Sequence edits in a nanobody directed at a RelE/StbE family toxin

The target is a bacterial addiction module toxin of the RelE/StbE family: MRRIKVRKSFEKDLKRIKKSGKFDLDKLYKVISKLANGDSLDEKYKDHKLKGNYEGYRECHISPDWLLIYEINDNELVLILNRTGSHSDLF

The starting binder is a nanobody, numbered sequentially rather than by an antibody scheme: QLQLVESGGGLVQAGGSMRLSCAASGSSNILYEGWHRQAPGKQRELVAAIGSGSASYDDSVKGRFTISRDNTKNTVYLQMNSLKVEDTAVYYCARLVPRPGSLELYWGQGTQVTVSS

The predicted pose of the binder on its target:
């Protein structure tokens, strides 16, 4: 079981997503709960490690064009939420 | 501090029904509520969730289980119908609550559900 920390960048992304009204936030919160609980994500979420400038981060797909970028620190049992949004918004 | 207390578990015959309750002490802005279960030797799995818009269910319980919320009682329910032996597990309720710079996932203590054939 991991505690959940959020970066300010995630808070800003979430505000943007809420304003758009196009995203089902229940899907995001479901994935966050799974990650905090240590559940494995199904293959449809395409969960994987990022490389290069994003070394140490992970990415999964809440839905086809909706990404969650996060970090796991299992030594301290912490899930850190970094970014969320479309590929074009994040990259 | 928010506390979650599950109740309603017990022994039931296959094909029977049971209703679980998860009462919360304390007021909070709730982002997500769900029921999870853990069968012996298995990982804990999400069974049903309810958010601001709608409920969702694991495929193994669709059509048999219903999650609902009574905001006046700060309580979430899981109505379980047509119970099967494979539904035997400890059932946990969970709430995801916003906090400054974080989110908190609160869990109840769990309630045992045993389905006998």

All structures, and all judgments of whether an edit strengthens, weakens or preserves binding, are computed rather than measured.

The first mutant combines G51H in CDR2 with L96W and S102D in CDR3, and its predicted affinity falls sharply relative to the starting design, which remains the baseline. Binder L96 originally rests against Y29 on a target helix, while binder G51 grazes target D26 and binder S102 grazes target I4, K5 and V6. The mutant cannot be placed reliably, so contacts do not explain the loss.

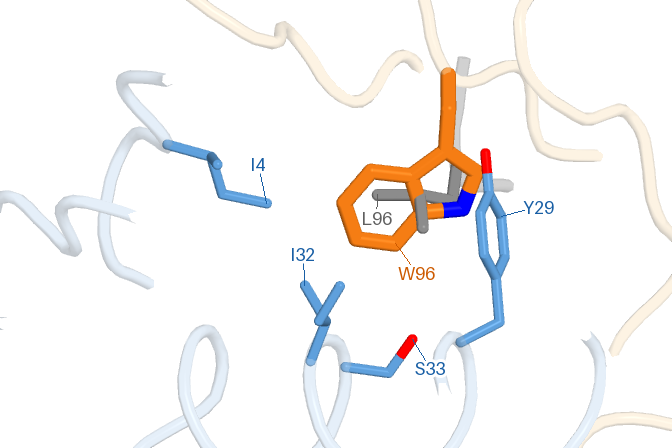
L96W beside target I4, Y29, I32 and S33, with the old side chain gray, the new one orange and target residues blue. Throughout, dashed lines are the polar contacts of just the one model drawn; a bond that most other predictions lack is treated as absent in the text.

Together, N29D in CDR1 and G53R and A55P in CDR2 seem to help predicted binding. The arginine keeps the glycine's backbone hydrogen bond to target D26, lies against target D24 and D26, and bonds to the backbone of target F23. Binder Y32 loses touch with target S33, and the new D29 and P55 make no lasting contact. A positive side chain plausibly suits this acidic patch, although no edit is isolated. All three enter the baseline.

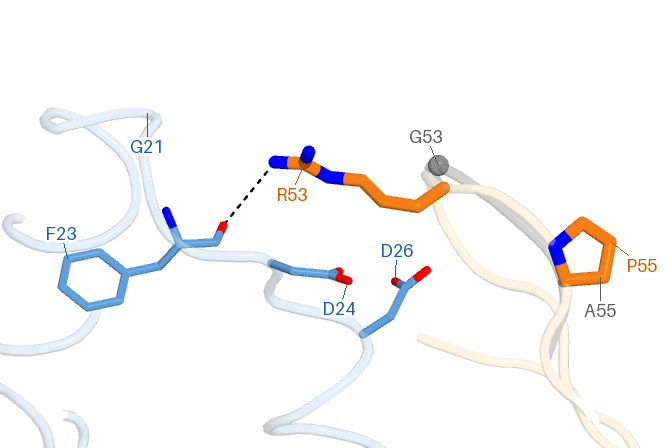
G53R and A55P with target G21, F23, D24 and D26.

On this prediction, Y32E in CDR1 with G101W and L105T in CDR3 would make binding much weaker. In the baseline, which is retained, Y32 covers target D26, Y29 and K30, G101 pairs with the backbone of target V6, and L105 brushes target S33 and A36. Without a trustworthy model of the mutant complex, the cause remains open.

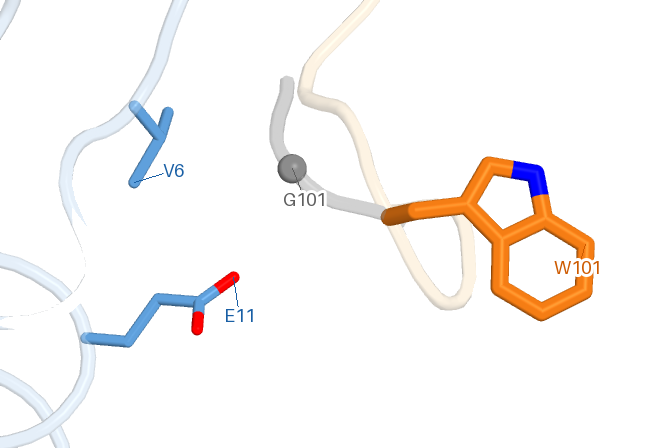
G101W laid onto the baseline pose, with target V6 and E11.

The predicted effect of G51R, L96T and S102V on binding is strongly detrimental, and the baseline stands. Threonine offers less hydrophobic surface than the leucine that meets target Y29, but the mutant's placement is uncertain and any of these edits could be responsible.

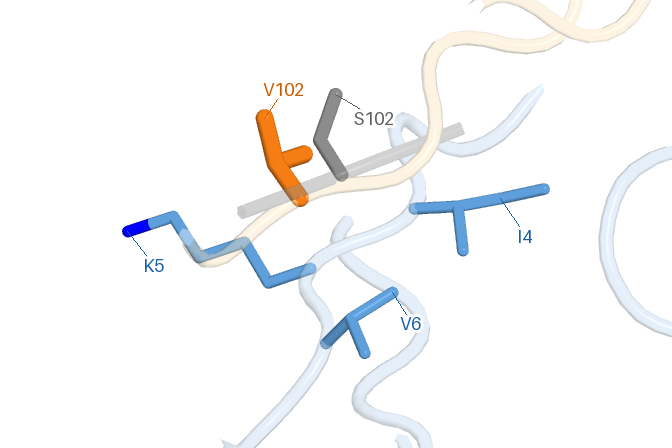
S102V with target I4, K5 and V6.

For the single mutant L96Y, predicted affinity drops steeply, so leucine stays. No dependable pose shows what replaces its contact with target Y29. Since mutants bearing both larger and smaller residues here fare badly, the site may require leucine's particular shape and nonpolar character.

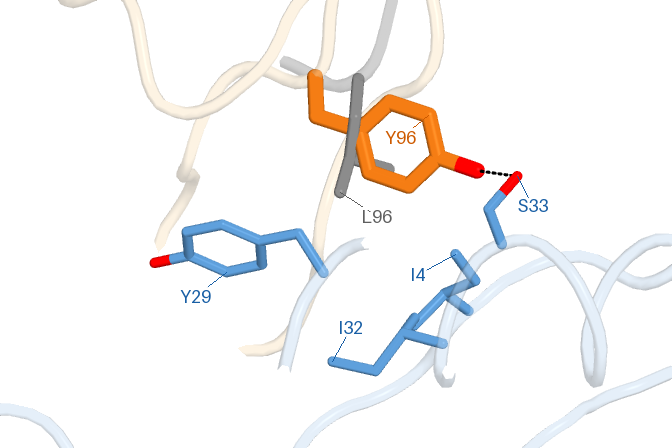
L96Y with target I4, Y29, I32 and S33.

G101F seems not to matter for predicted binding and is not carried forward. Phenylalanine makes the same main-chain hydrogen bond with target V6 as glycine does. This CDR3 position appears to work through its backbone, with little for a side chain to add.

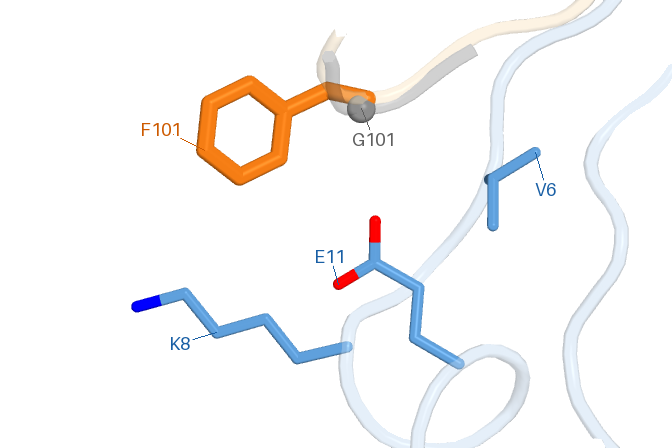
G101F with target V6, K8 and E11.

As modelled, L31K in CDR1 would make binding weaker, and the baseline is unchanged. The leucine sits against target Y29, whereas lysine only skims target D26 and Y29. Lost hydrophobic packing probably outweighs the new contacts of binder R44 with target N37 and binder G101 with target E11.

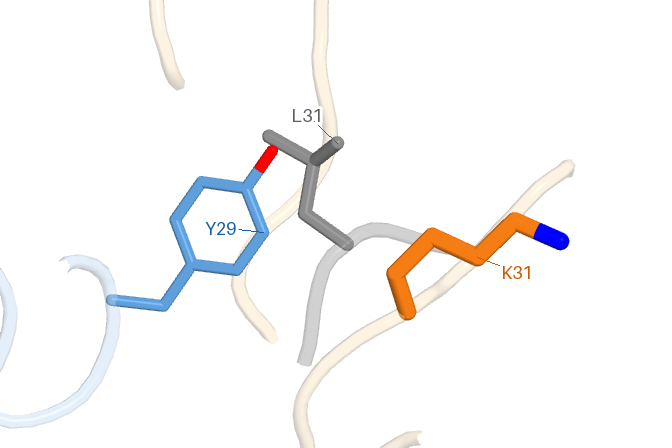
L31K with target Y29.

The computed effect of Y32V on binding is strongly favorable. Where tyrosine lies across target D26, Y29 and K30, valine settles against target L25 and Y29, and the nanobody shifts. Binder L31 moves from target Y29 to L14 and K18, and the previously idle binder D29 forms a salt bridge with target K18. Binder S52 gives up its backbone bond to target D26, and binder L103 its contact with target I32. A compact hydrophobic residue may let CDR1 seat better against the helices. This mutant becomes the baseline.

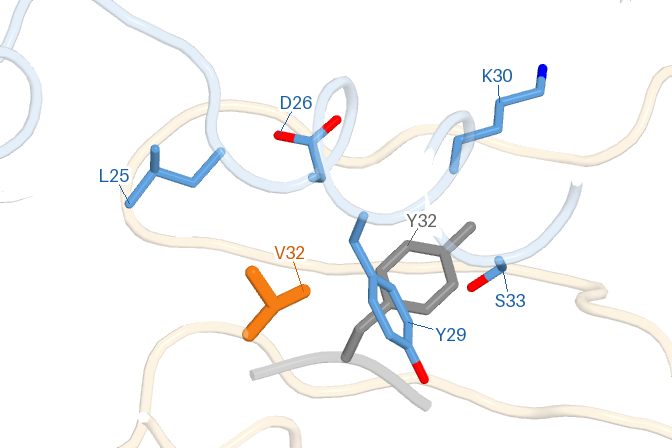
Y32V with target L25, D26, Y29, K30 and S33.

With V32A, L96H and the CDR3 edit R99G, predicted affinity falls far below the baseline, so none is kept. Alanine retains target Y29 but no longer reaches L25. Histidine also holds target Y29 and adds a hydrogen bond to S33, while binder position 99 stays at the fringe of target E11. Binder L31 trades target K18 for L28, and binder L103 trades target V6 for I32. Reduced nonpolar surface at binder positions 32 and 96 is a plausible cause.

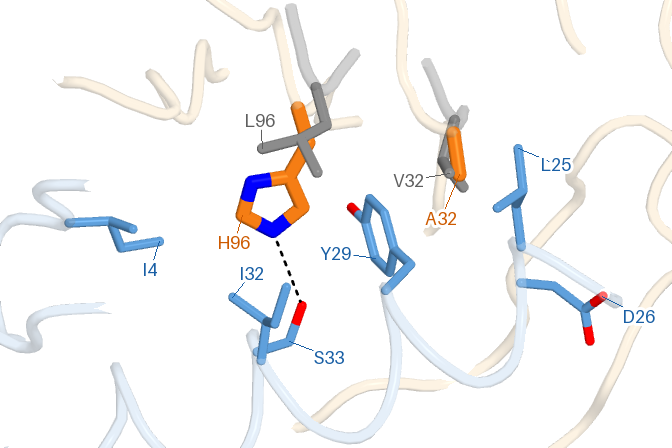
V32A and L96H with target I4, L25, D26, Y29, I32 and S33.

R53M and S54N in CDR2, combined with L96F, seem to hurt predicted binding badly and are discarded. Methionine touches target F23 and D24 but lacks the arginine's salt bridge to D24 and hydrogen bond to the K22 backbone. Binder position 54 remains peripheral. Phenylalanine reaches target I4 and I32 as well as Y29, yet binder Y57 loses its backbone bond to target K30 and binder L103 leaves target V6. The ring may displace other parts of the interface, though its effect is not isolated.

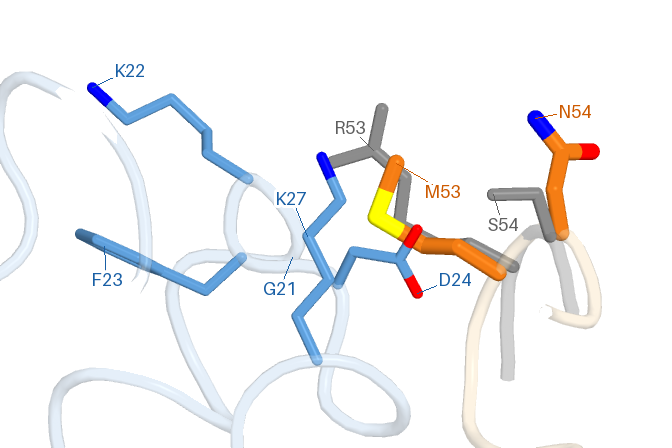
R53M and S54N with target G21, K22, F23, D24 and K27.

By the computation, R53Y, S54Q and the CDR3 edit L103F would leave binding about the same, and the baseline holds. Phenylalanine preserves the leucine's contacts with target I4 and V6 and extends to the hydrophobic F10, L14, I32 and L81. Tyrosine, however, makes no stable contact, glutamine hardly meets target D26, and the salt bridge from binder D29 to target K18 is among the contacts lost. Gains and losses may cancel.

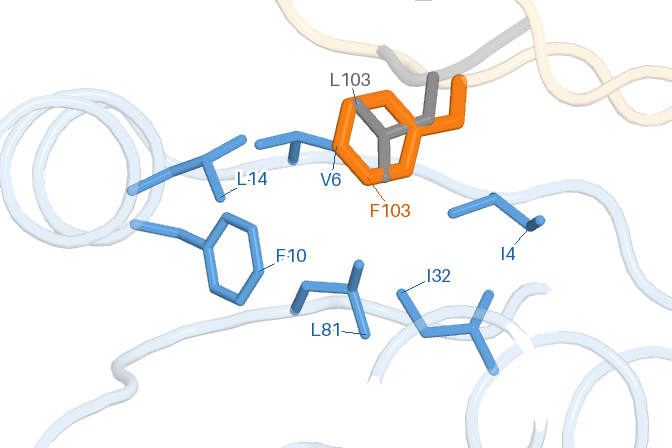
L103F with target I4, V6, F10, L14, I32 and L81.

The predicted effect of L105I on binding is favorable, and isoleucine joins the baseline. Both isomers lie against target M1 and Y29, and binder A49 loses its contact with that tyrosine. The contacts do not explain the gain, though the β-branched side chain may fit more snugly.

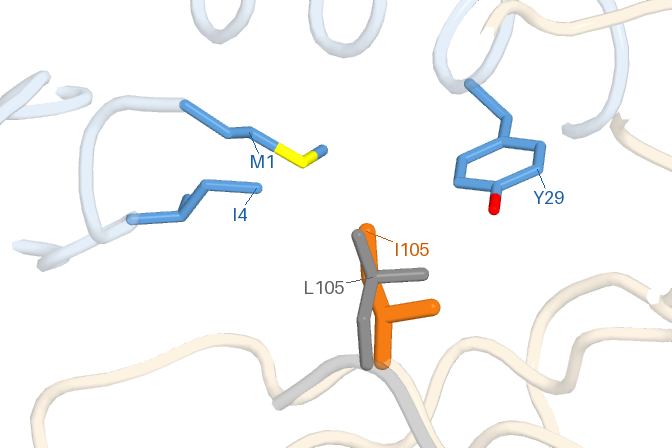
L105I with target M1, I4 and Y29.

For the E104Q mutant, predicted affinity stays about level, and glutamate is retained. Neither residue engages the target steadily, which suggests that charge at this CDR3 position matters little.

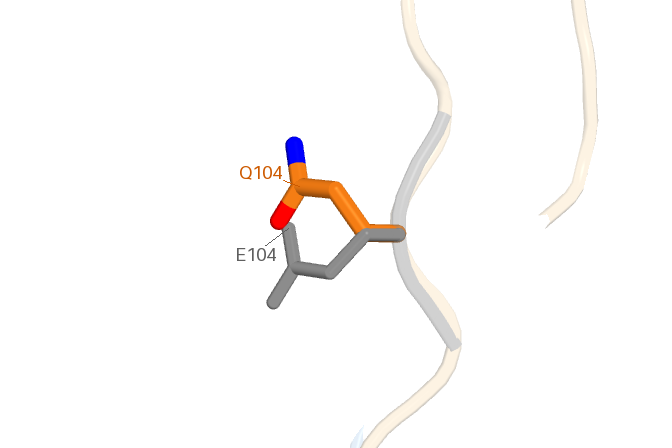
E104Q, with no target residue close enough to be drawn.

S102G seems to hurt predicted binding severely and is not adopted. Serine rests against target K5, whereas glycine only skirts target I4, K5, V6 and E11, and binder L31 loses target L14. Glycine's flexibility may also loosen the CDR3 segment that pairs with the target strand.

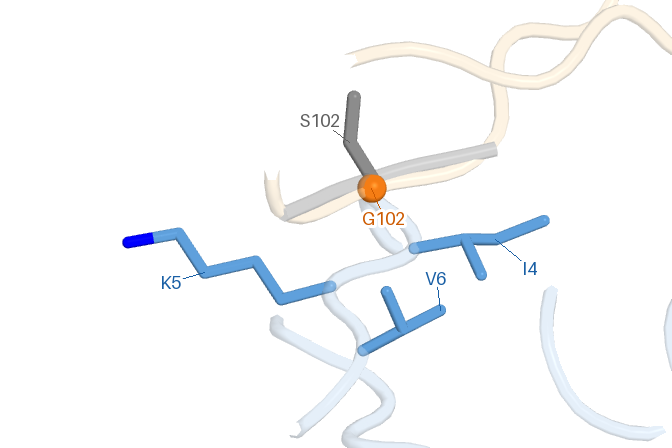
S102G with target I4, K5 and V6.

According to the prediction, the reversion R53G would make binding essentially no different. Arginine bonds to the backbone of target G21 and K22 and forms a salt bridge with D24, which glycine scarcely reaches. These interactions may barely repay the cost of desolvating and ordering a long side chain. R53 stays in the baseline but appears dispensable in this pose.

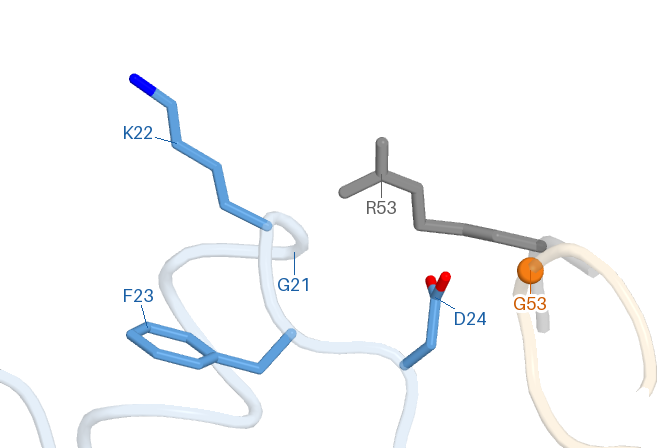
R53G with target G21, K22, F23 and D24.

The modelled effect of P55T with the CDR3 edits P98R and I105L is detrimental to binding. Unlike the uninvolved proline, binder R98 brings positive charge near target K18, whose salt bridge to binder D29 disappears. Binder position 55 remains marginal to target D26, and position 105 still meets target M1 and Y29. Repulsion and the return to leucine probably outweigh the contacts gained by binder A49 and S54, and the baseline is kept.

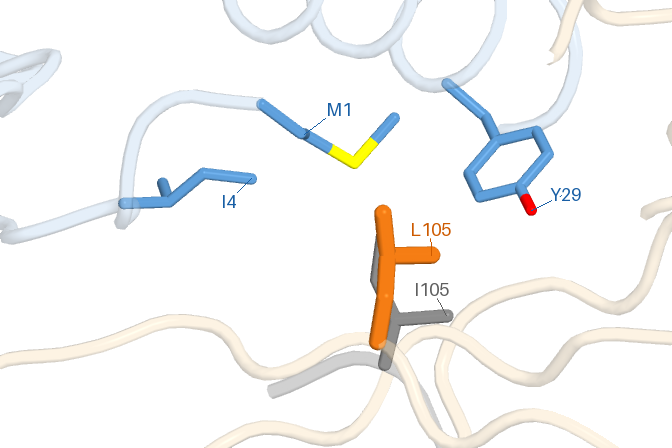
I105L with target M1, I4 and Y29.

The best design carries N29D, Y32V, G53R, A55P and L105I, has a confidently modelled interface, and is predicted to bind far better than the starting nanobody: QLQLVESGGGLVQAGGSMRLSCAASGSSDILVEGWHRQAPGKQRELVAAIGSRSPSYDDSVKGRFTISRDNTKNTVYLQMNSLKVEDTAVYYCARLVPRPGSLEIYWGQGTQVTVSS

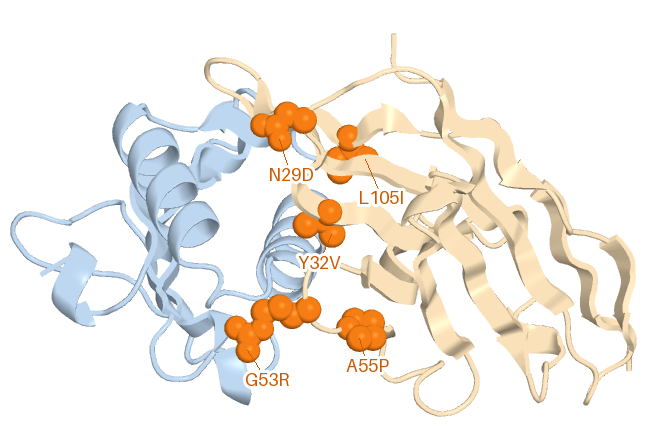
The final complex, with the target pale blue, the binder pale orange and side chains that differ from the start as orange spheres.

The predictions favor medium-sized aliphatic side chains around target Y29, namely valine at binder position 32, leucine at 96 and isoleucine at 105, supported by framework H36 and L46. They also favor a CDR3 whose backbone pairs with target V6 and I4 through positions 101 and 103, with serine between them and a hydrophobic residue at 103. In CDR1, leucine at 31 and aspartate at 29 suit target L14 and K18, although the aspartate is never tested alone. Side chains at binder positions 53, 101 and 104 appear more forgiving. The predictions argue against replacing binder L96, against lysine at 31 or glycine at 102, and, less certainly, against positive charge near target K18.